Researcher: How does a helical minibinder grip an exposed sheet where greasy side chains lie among charges and polar backbone groups? The target is a PPC domain-containing protein from Haloplanus.

Target sequence: MDARELAVRAEYRVAIEDGDDWRAAIEHVADTEGVSAAWFSGTGTVRDADVWHYDPTADEHRAVRFDEPLTVATCVGDVSVDDGDAVARPYAVLTRPSGQAVGGYLNAATAVEGTIQLRSFEEGTNQS

Starting binder: SDEEENQILLANLIDFAQHRIENIEKLMEKFKDSDDELDQEIYRLAQEERQILEEILEEARENGDIQYIIAKMQEFAATREALADYLARRSH

Modelled complex:
Amino acid sequence: MDARELAVRAEYRVAIEDGDDWRAAIEHVADTEGVSAAWFSGTGTVRDADVWHYDPTADEHRAVRFDEPLTVATCVGDVSVDDGDAVARPYAVLTRPSGQAVGGYLNAATAVEGTIQLRSFEEGTNQS
Amino acid sequence: SDEEENQILLANLIDFAQHRIENIEKLMEKFKDSDDELDQEIYRLAQEERQILEEILEEARENGDIQYIIAKMQEFAATREALADYLARRSH
Repeated sequence: MDARELAVRAEYRVAIEDGDDWRAAIEHVADTEGVSAAWFSGTGTVRDADVWHYDPTADEHRAVRFDEPLTVATCVGDVSVDDGDAVARPYAVLTRPSGQAVGGYLNAATAVEGTIQLRSFEEGTNQS
Repeated sequence: SDEEENQILLANLIDFAQHRIENIEKLMEKFKDSDDELDQEIYRLAQEERQILEEILEEARENGDIQYIIAKMQEFAATREALADYLARRSH
């Protein structure tokens, strides 16, 4: 079997710095690097998290804010383009020191620190 | 309350898993009958991803063991990484 060297098409390690917005930091890297479709995952610590969810029973979106620091135990999501701008959709499980978990769509959060691995993913795409 | 926050998280995880299953099923359909070796690997990895998502969905519905779900989400992320590598190889 021939082994082929596989060049990583697009892989980025995003360091989210103290004071950055979690979602905006991911979008900024995607915009800067010209990424139109990607998958990302990561961990970190945030404060002032704004978590959104859709309540199908009430047919409405609800927002819950958490003023306390929370650990981003896991964050997964994708990047796509909306009207020429990168849009990140991070989904996170956030934990308190007790181990209690909260989470959902992480619309906004002030990072204490974070590390995101972002890769291009060409799901059903006609891109070059 | 803590109980309400937990139920919101589990509902969000169910919604997440359902939407990701729909997406991966579209990818599976694209590659399911190909004779190409790379396409067959893409299909296999997509099946693995779907299975992981089903395990998240089932756990969120039945037991709600958050540590189990966190571990499964990490497996999901690793599978997406592998799938992305194969899709990049196919594109080039």

Modeller: It must bury nonpolar surface while giving covered polar groups partners in place of water. All structures and binding changes here are computed, with no measurement to confirm them. Residues are the binder's unless assigned to the target.

Researcher: Ile8, in helix 1, grazes target His53. Does Ile8 to Glu leave affinity intact?

Modeller: Yes, predicted affinity is about the same. Glutamate only brushes target His53 and Val64, suggesting a peripheral position. The starting design remains the current lead.

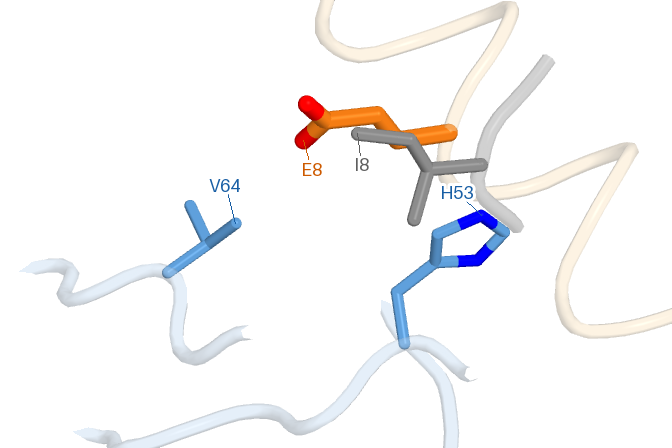
Ile8 to Glu beside target His53 and Val64, with the old side chain gray, the new orange and the target blue. These views use one predicted model apiece and draw its polar contacts as dashes; the discussion ignores those that don't recur across predictions.

Researcher: Glu5 forms a salt bridge with target Arg96, hydrogen-bonds to target Gln100 and touches target Val102. True or false: Glu5 to Ile changes binding very little.

Modeller: False; predicted binding deteriorates sharply, with no reliable placement. Isoleucine cannot supply those polar interactions, which probably anchor helix 1.

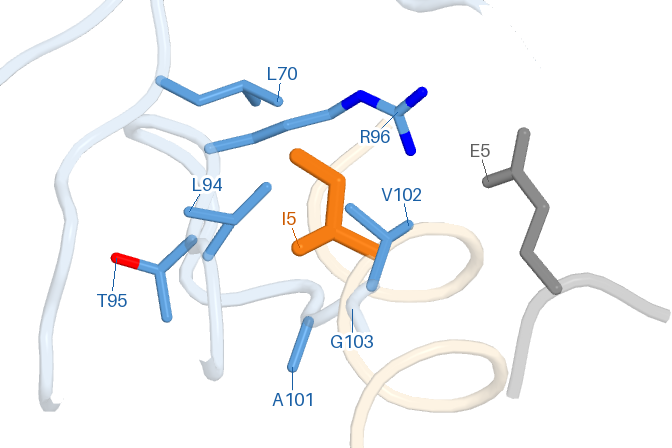
Glu5 to Ile, overlaid on the earlier pose near target Arg96 and Val102.

Researcher: Ala77 grazes target Ser41 and Val76, while Arg89 has no lasting contact. How do Glu5 to Phe, Ala77 to Leu and Arg89 to Ser together alter the interaction?

Modeller: The predicted interaction is greatly diminished, and no convincing complex emerges. Losing the salt bridge again is a plausible cause, though the other replacements may contribute.

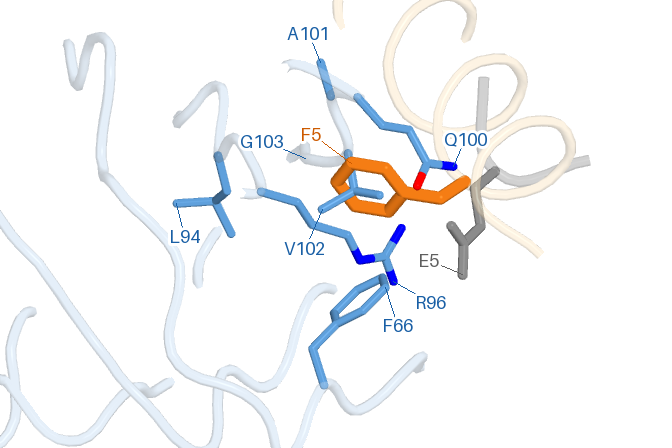
Glu5 to Phe, overlaid on the earlier pose near target Phe66 and Arg96.

Researcher: Ala84, in helix 3, rests against target Phe121. Estimate whether Ala84 to Leu improves, impairs or maintains binding.

Modeller: It is predicted to improve binding. The binder shifts, and leucine reaches target Trp39 and Arg119 as well as Phe121, probably covering surface that alanine leaves open. This mutant becomes the current lead.

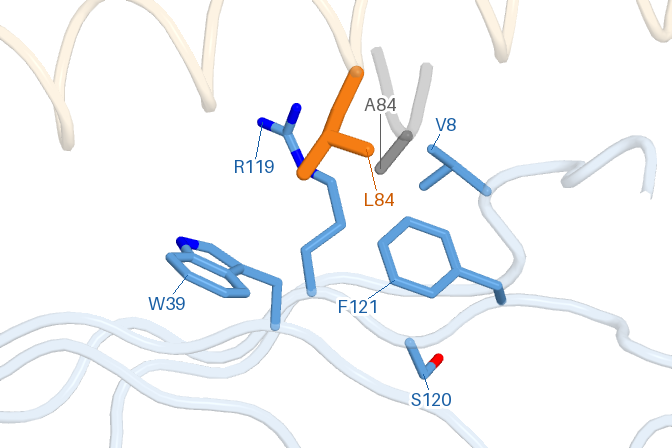
Ala84 to Leu among target Trp39, Arg119 and Phe121.

Researcher: Leu9 lies along target Ala101, Val102 and Gly103. Does Leu9 to Phe leave affinity intact?

Modeller: No, predicted affinity actually increases. The ring keeps those contacts and adds target Val93, apparently filling the nonpolar patch better, although Glu5 loses its hydrogen bond to target Gln100. Phe9 joins the current lead.

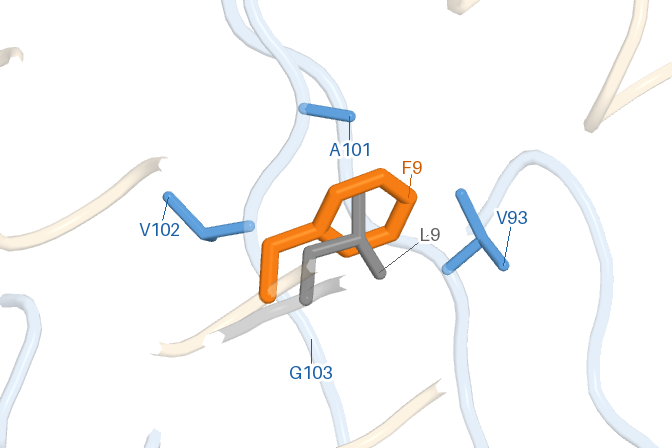
Leu9 to Phe against target Val93, Ala101, Val102 and Gly103.

Researcher: Met73, in helix 3, now touches target Thr74 and Tyr91. True or false: Met73 to Tyr makes little difference.

Modeller: False; modelled binding deteriorates greatly, leaving the binder's position uncertain. A rigid phenol may not fit where flexible methionine does.

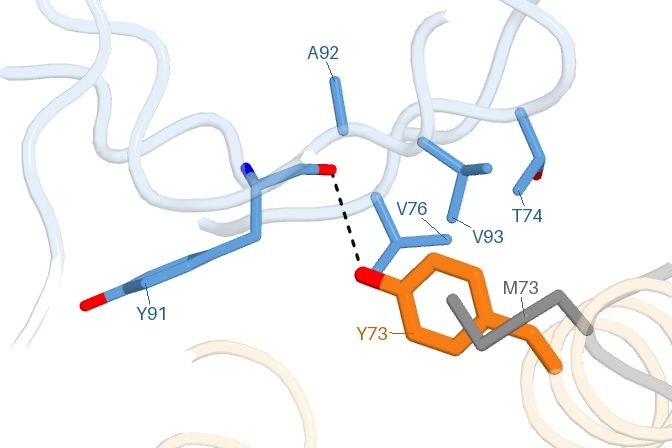
Met73 to Tyr near target Thr74 and Tyr91.

Researcher: Asn12 hydrogen-bonds to target His53 and the backbone of target Trp52, Tyr54 and Gly103, and touches target Gly104. State how Asn12 to Glu alters the interaction.

Modeller: The computed interaction is diminished. Glutamate leans against target His53 and Tyr91 without those bonds. Its carboxylate cannot donate hydrogen bonds as the amide does, which probably matters here.

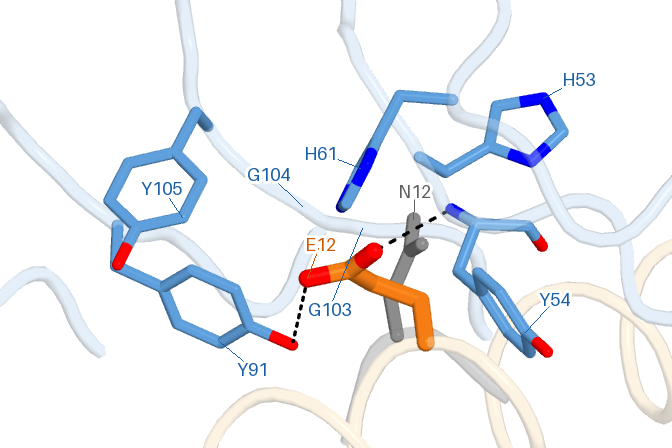
Asn12 to Glu near target His53, Tyr91 and Gly103.

Researcher: Phe76, in helix 3, contacts target Trp39. Would Phe76 to Leu improve, impair or maintain binding?

Modeller: It is expected to impair binding. Leucine makes no persistent contact, perhaps lacking the reach, and Asp85 loses its salt bridge to target Arg119.

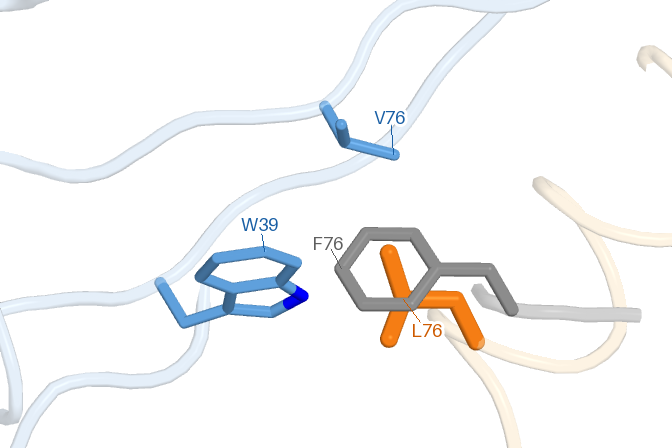
Phe76 to Leu near target Trp39 and Val76.

Researcher: Lys30 has no regular partner, Arg80 lies against target Trp39, and Arg90 pairs with the target's Glu5. Do Lys30 to Met, Arg80 to His and Arg90 to His leave affinity intact?

Modeller: No, predicted affinity rises greatly. Met30 still lacks a partner, His80 keeps target Trp39, and His90 gives up the salt bridge and brushes target Arg4. Elsewhere, Arg20 regains a salt bridge with target Asp78. These contacts hardly explain so large a gain, and no single replacement can be credited. All three enter the current lead.

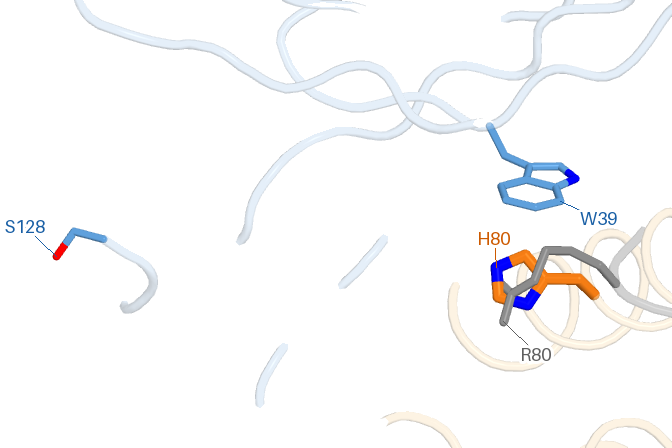
Arg80 to His beside target Trp39.

Researcher: Leu13 touches target Tyr91 and shares a backbone hydrogen bond with it. Ile70 contacts target Ala73 and Val93, and His80 contacts target Trp39. True or false: Leu13 to Glu, Ile70 to Val and His80 to Arg together change little.

Modeller: False; predicted binding deteriorates severely, without a dependable pose. Earlier designs accommodate Arg80, so charge at 13 or lost bulk at 70 may be responsible, but their effects are inseparable here.

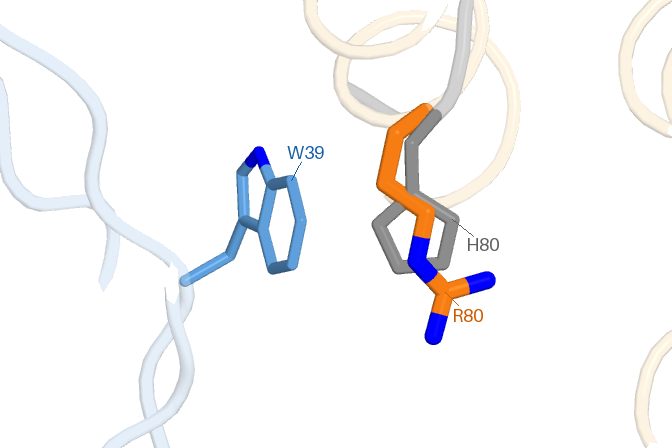
His80 to Arg, overlaid on the earlier pose beside target Trp39.

Researcher: Phe9 covers target Val93 and Ala101 through Gly103. How does Phe9 to Met alter the interaction?

Modeller: The modelled interaction is greatly diminished. Methionine keeps the other contacts but, like leucine, misses target Val93, supporting the idea that the ring's breadth matters.

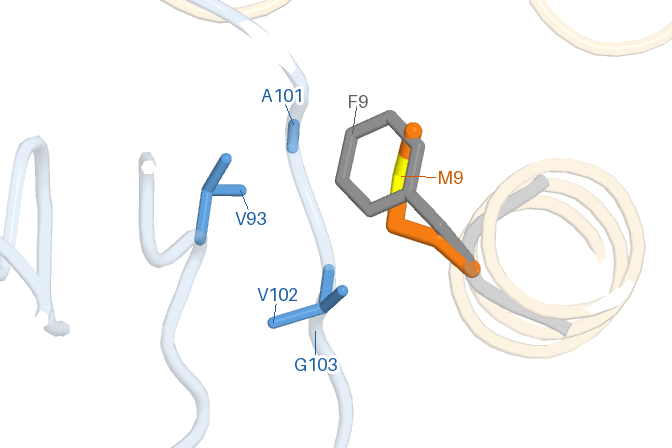
Phe9 to Met near target Val93, Ala101, Val102 and Gly103.

Researcher: Glu49, in helix 2, has no stable target contact. Estimate the effect of Glu49 to Ile.

Modeller: Predicted binding is roughly maintained. Isoleucine finds no partner either, presumably because it lies outside the interface. The current lead keeps Glu49.

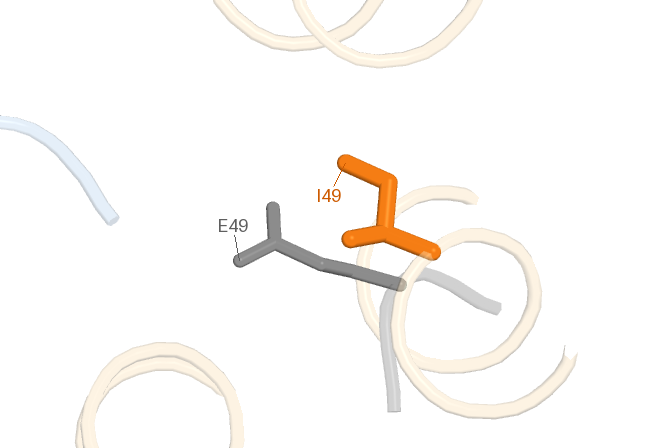
Glu49 to Ile, with no target residue close enough to draw.

Researcher: Phe76 still touches target Trp39, now alongside His80. Does Phe76 to Leu leave affinity intact in this setting?

Modeller: Yes, predicted affinity is essentially intact, though leucine again loses the contact. The ring's value seems to depend on the surrounding sequence, for reasons the contacts leave unclear. Phe76 stays.

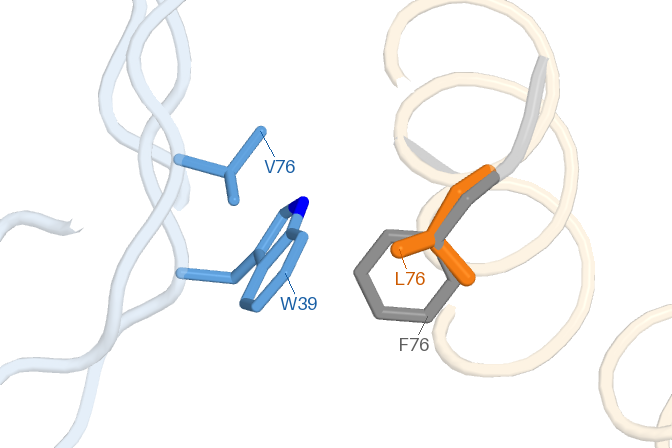
Phe76 to Leu beside target Trp39 and Val76.

Researcher: Ile70, in helix 3, sits against target Ala73 and Val93. True or false: Ile70 to Ala changes binding very little.

Modeller: False; computed binding deteriorates sharply. Alanine holds neither contact, probably leaving a gap in the nonpolar interface.

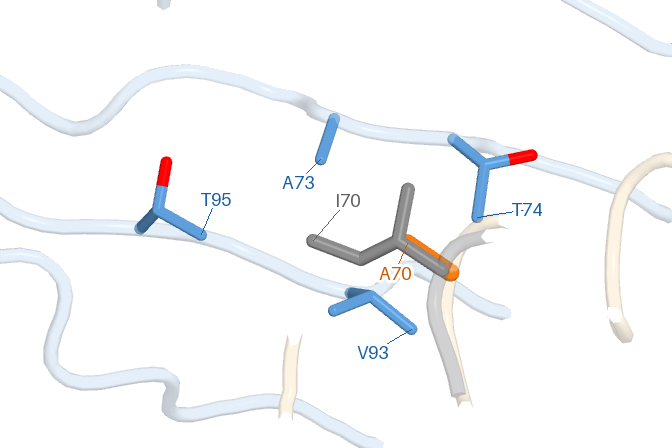
Ile70 to Ala near target Ala73 and Val93.

Researcher: Asn12 now hydrogen-bonds with target Trp52, His53, Tyr91 and Gly103. State how Asn12 to Tyr alters the interaction.

Modeller: The predicted interaction is greatly diminished, with no trustworthy arrangement. Together with the glutamate mutant, this suggests the site suits a compact amide that both donates and accepts hydrogen bonds.

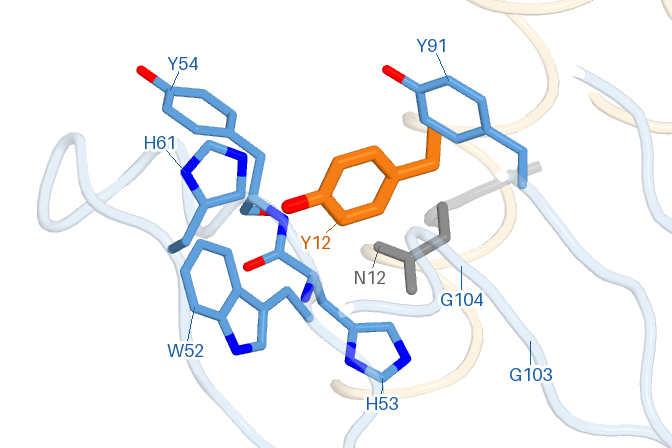
Asn12 to Tyr near target Trp52, His53, Tyr91 and Gly103.

Researcher: Asp2 touches target Gln100, with a backbone hydrogen bond. His80 and Leu84 share target Trp39, and Leu84 also meets target Phe121. Would Asp2 to Ser, His80 to Leu and Leu84 to Pro improve, impair or maintain binding?

Modeller: They are expected to impair it greatly. In a shifted pose, Ser2 hydrogen-bonds to target Gln100, Leu80 meets target Ser41, and Pro84 meets target Glu11 and Gln117. Proline may distort helix 3, but this mutant does not isolate its effect.

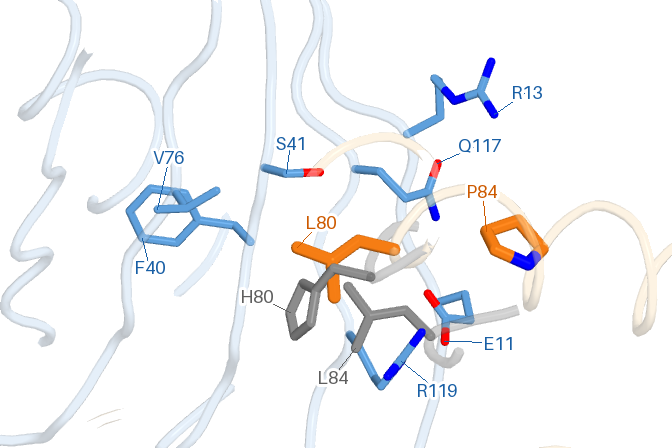
His80 to Leu and Leu84 to Pro near target Glu11, Ser41 and Gln117, with the old binder overlaid on the new pose.

Researcher: Asp2 contacts target Gln100, Leu13 contacts target Tyr91, and Leu87 now has no consistent partner. Do Asp2 to Lys, Leu13 to His and Leu87 to Gln leave affinity intact?

Modeller: No, predicted affinity drops. Lys2 still touches target Gln100, His13 adds a hydrogen bond to target Tyr91, and Gln87 reaches target Leu6. However, the binder shifts, and Phe16, Arg20 and Ile66 lose packing, which may outweigh those gains.

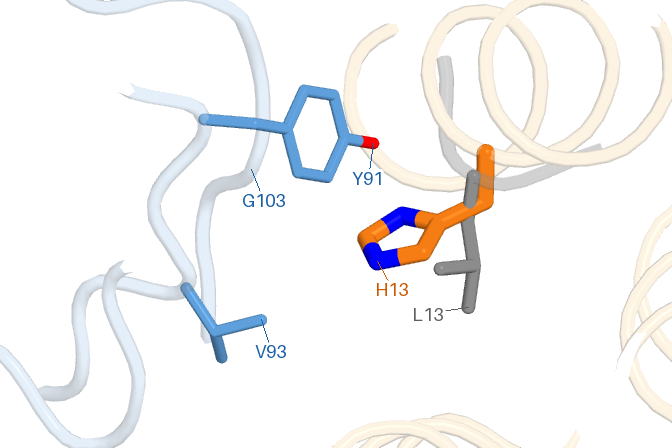
Leu13 to His near target Tyr91, Val93 and Gly103.

Researcher: Which design comes out best?

Modeller: The one carrying Leu9 to Phe, Lys30 to Met, Arg80 to His, Ala84 to Leu and Arg90 to His. It is predicted to bind far better than the start, with a confidently modelled interface.

Final sequence: SDEEENQIFLANLIDFAQHRIENIEKLMEMFKDSDDELDQEIYRLAQEERQILEEILEEARENGDIQYIIAKMQEFAATHEALLDYLARHSH

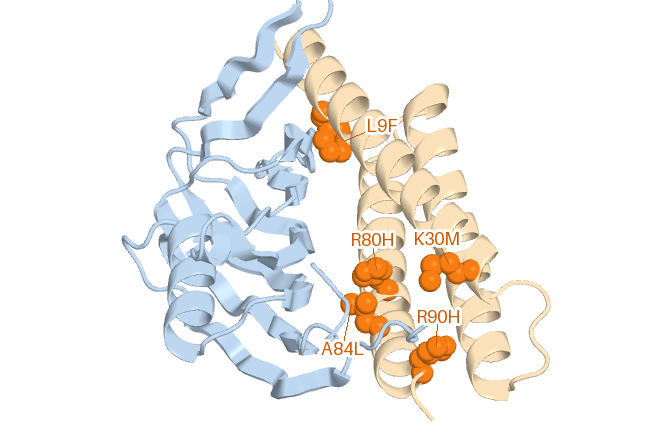
The final complex, with the target pale blue, the binder pale orange and side chains differing from the start as orange spheres.

Researcher: What does this target want from a binder?

Modeller: On helix 1, the predictions favor glutamate at 5 facing target Arg96, phenylalanine at 9 reaching target Val93, and asparagine at 12 bonding to the target's backbone. Leu13 and Phe16 cover target Tyr91, and Arg20 pairs with target Asp78, though none is varied alone.

On helix 3, they favor a full-sized isoleucine at 70, flexible methionine at 73, and leucine at 84 against target Trp39 and Phe121. His80 is favored only as part of a group, and Phe76 matters in some settings. Positions 8 and 49 appear tolerant.

They argue against a hydrophobic residue at 5, smaller side chains at 9 or 70, charge or bulk at 12, tyrosine at 73 and, less certainly, proline at 84.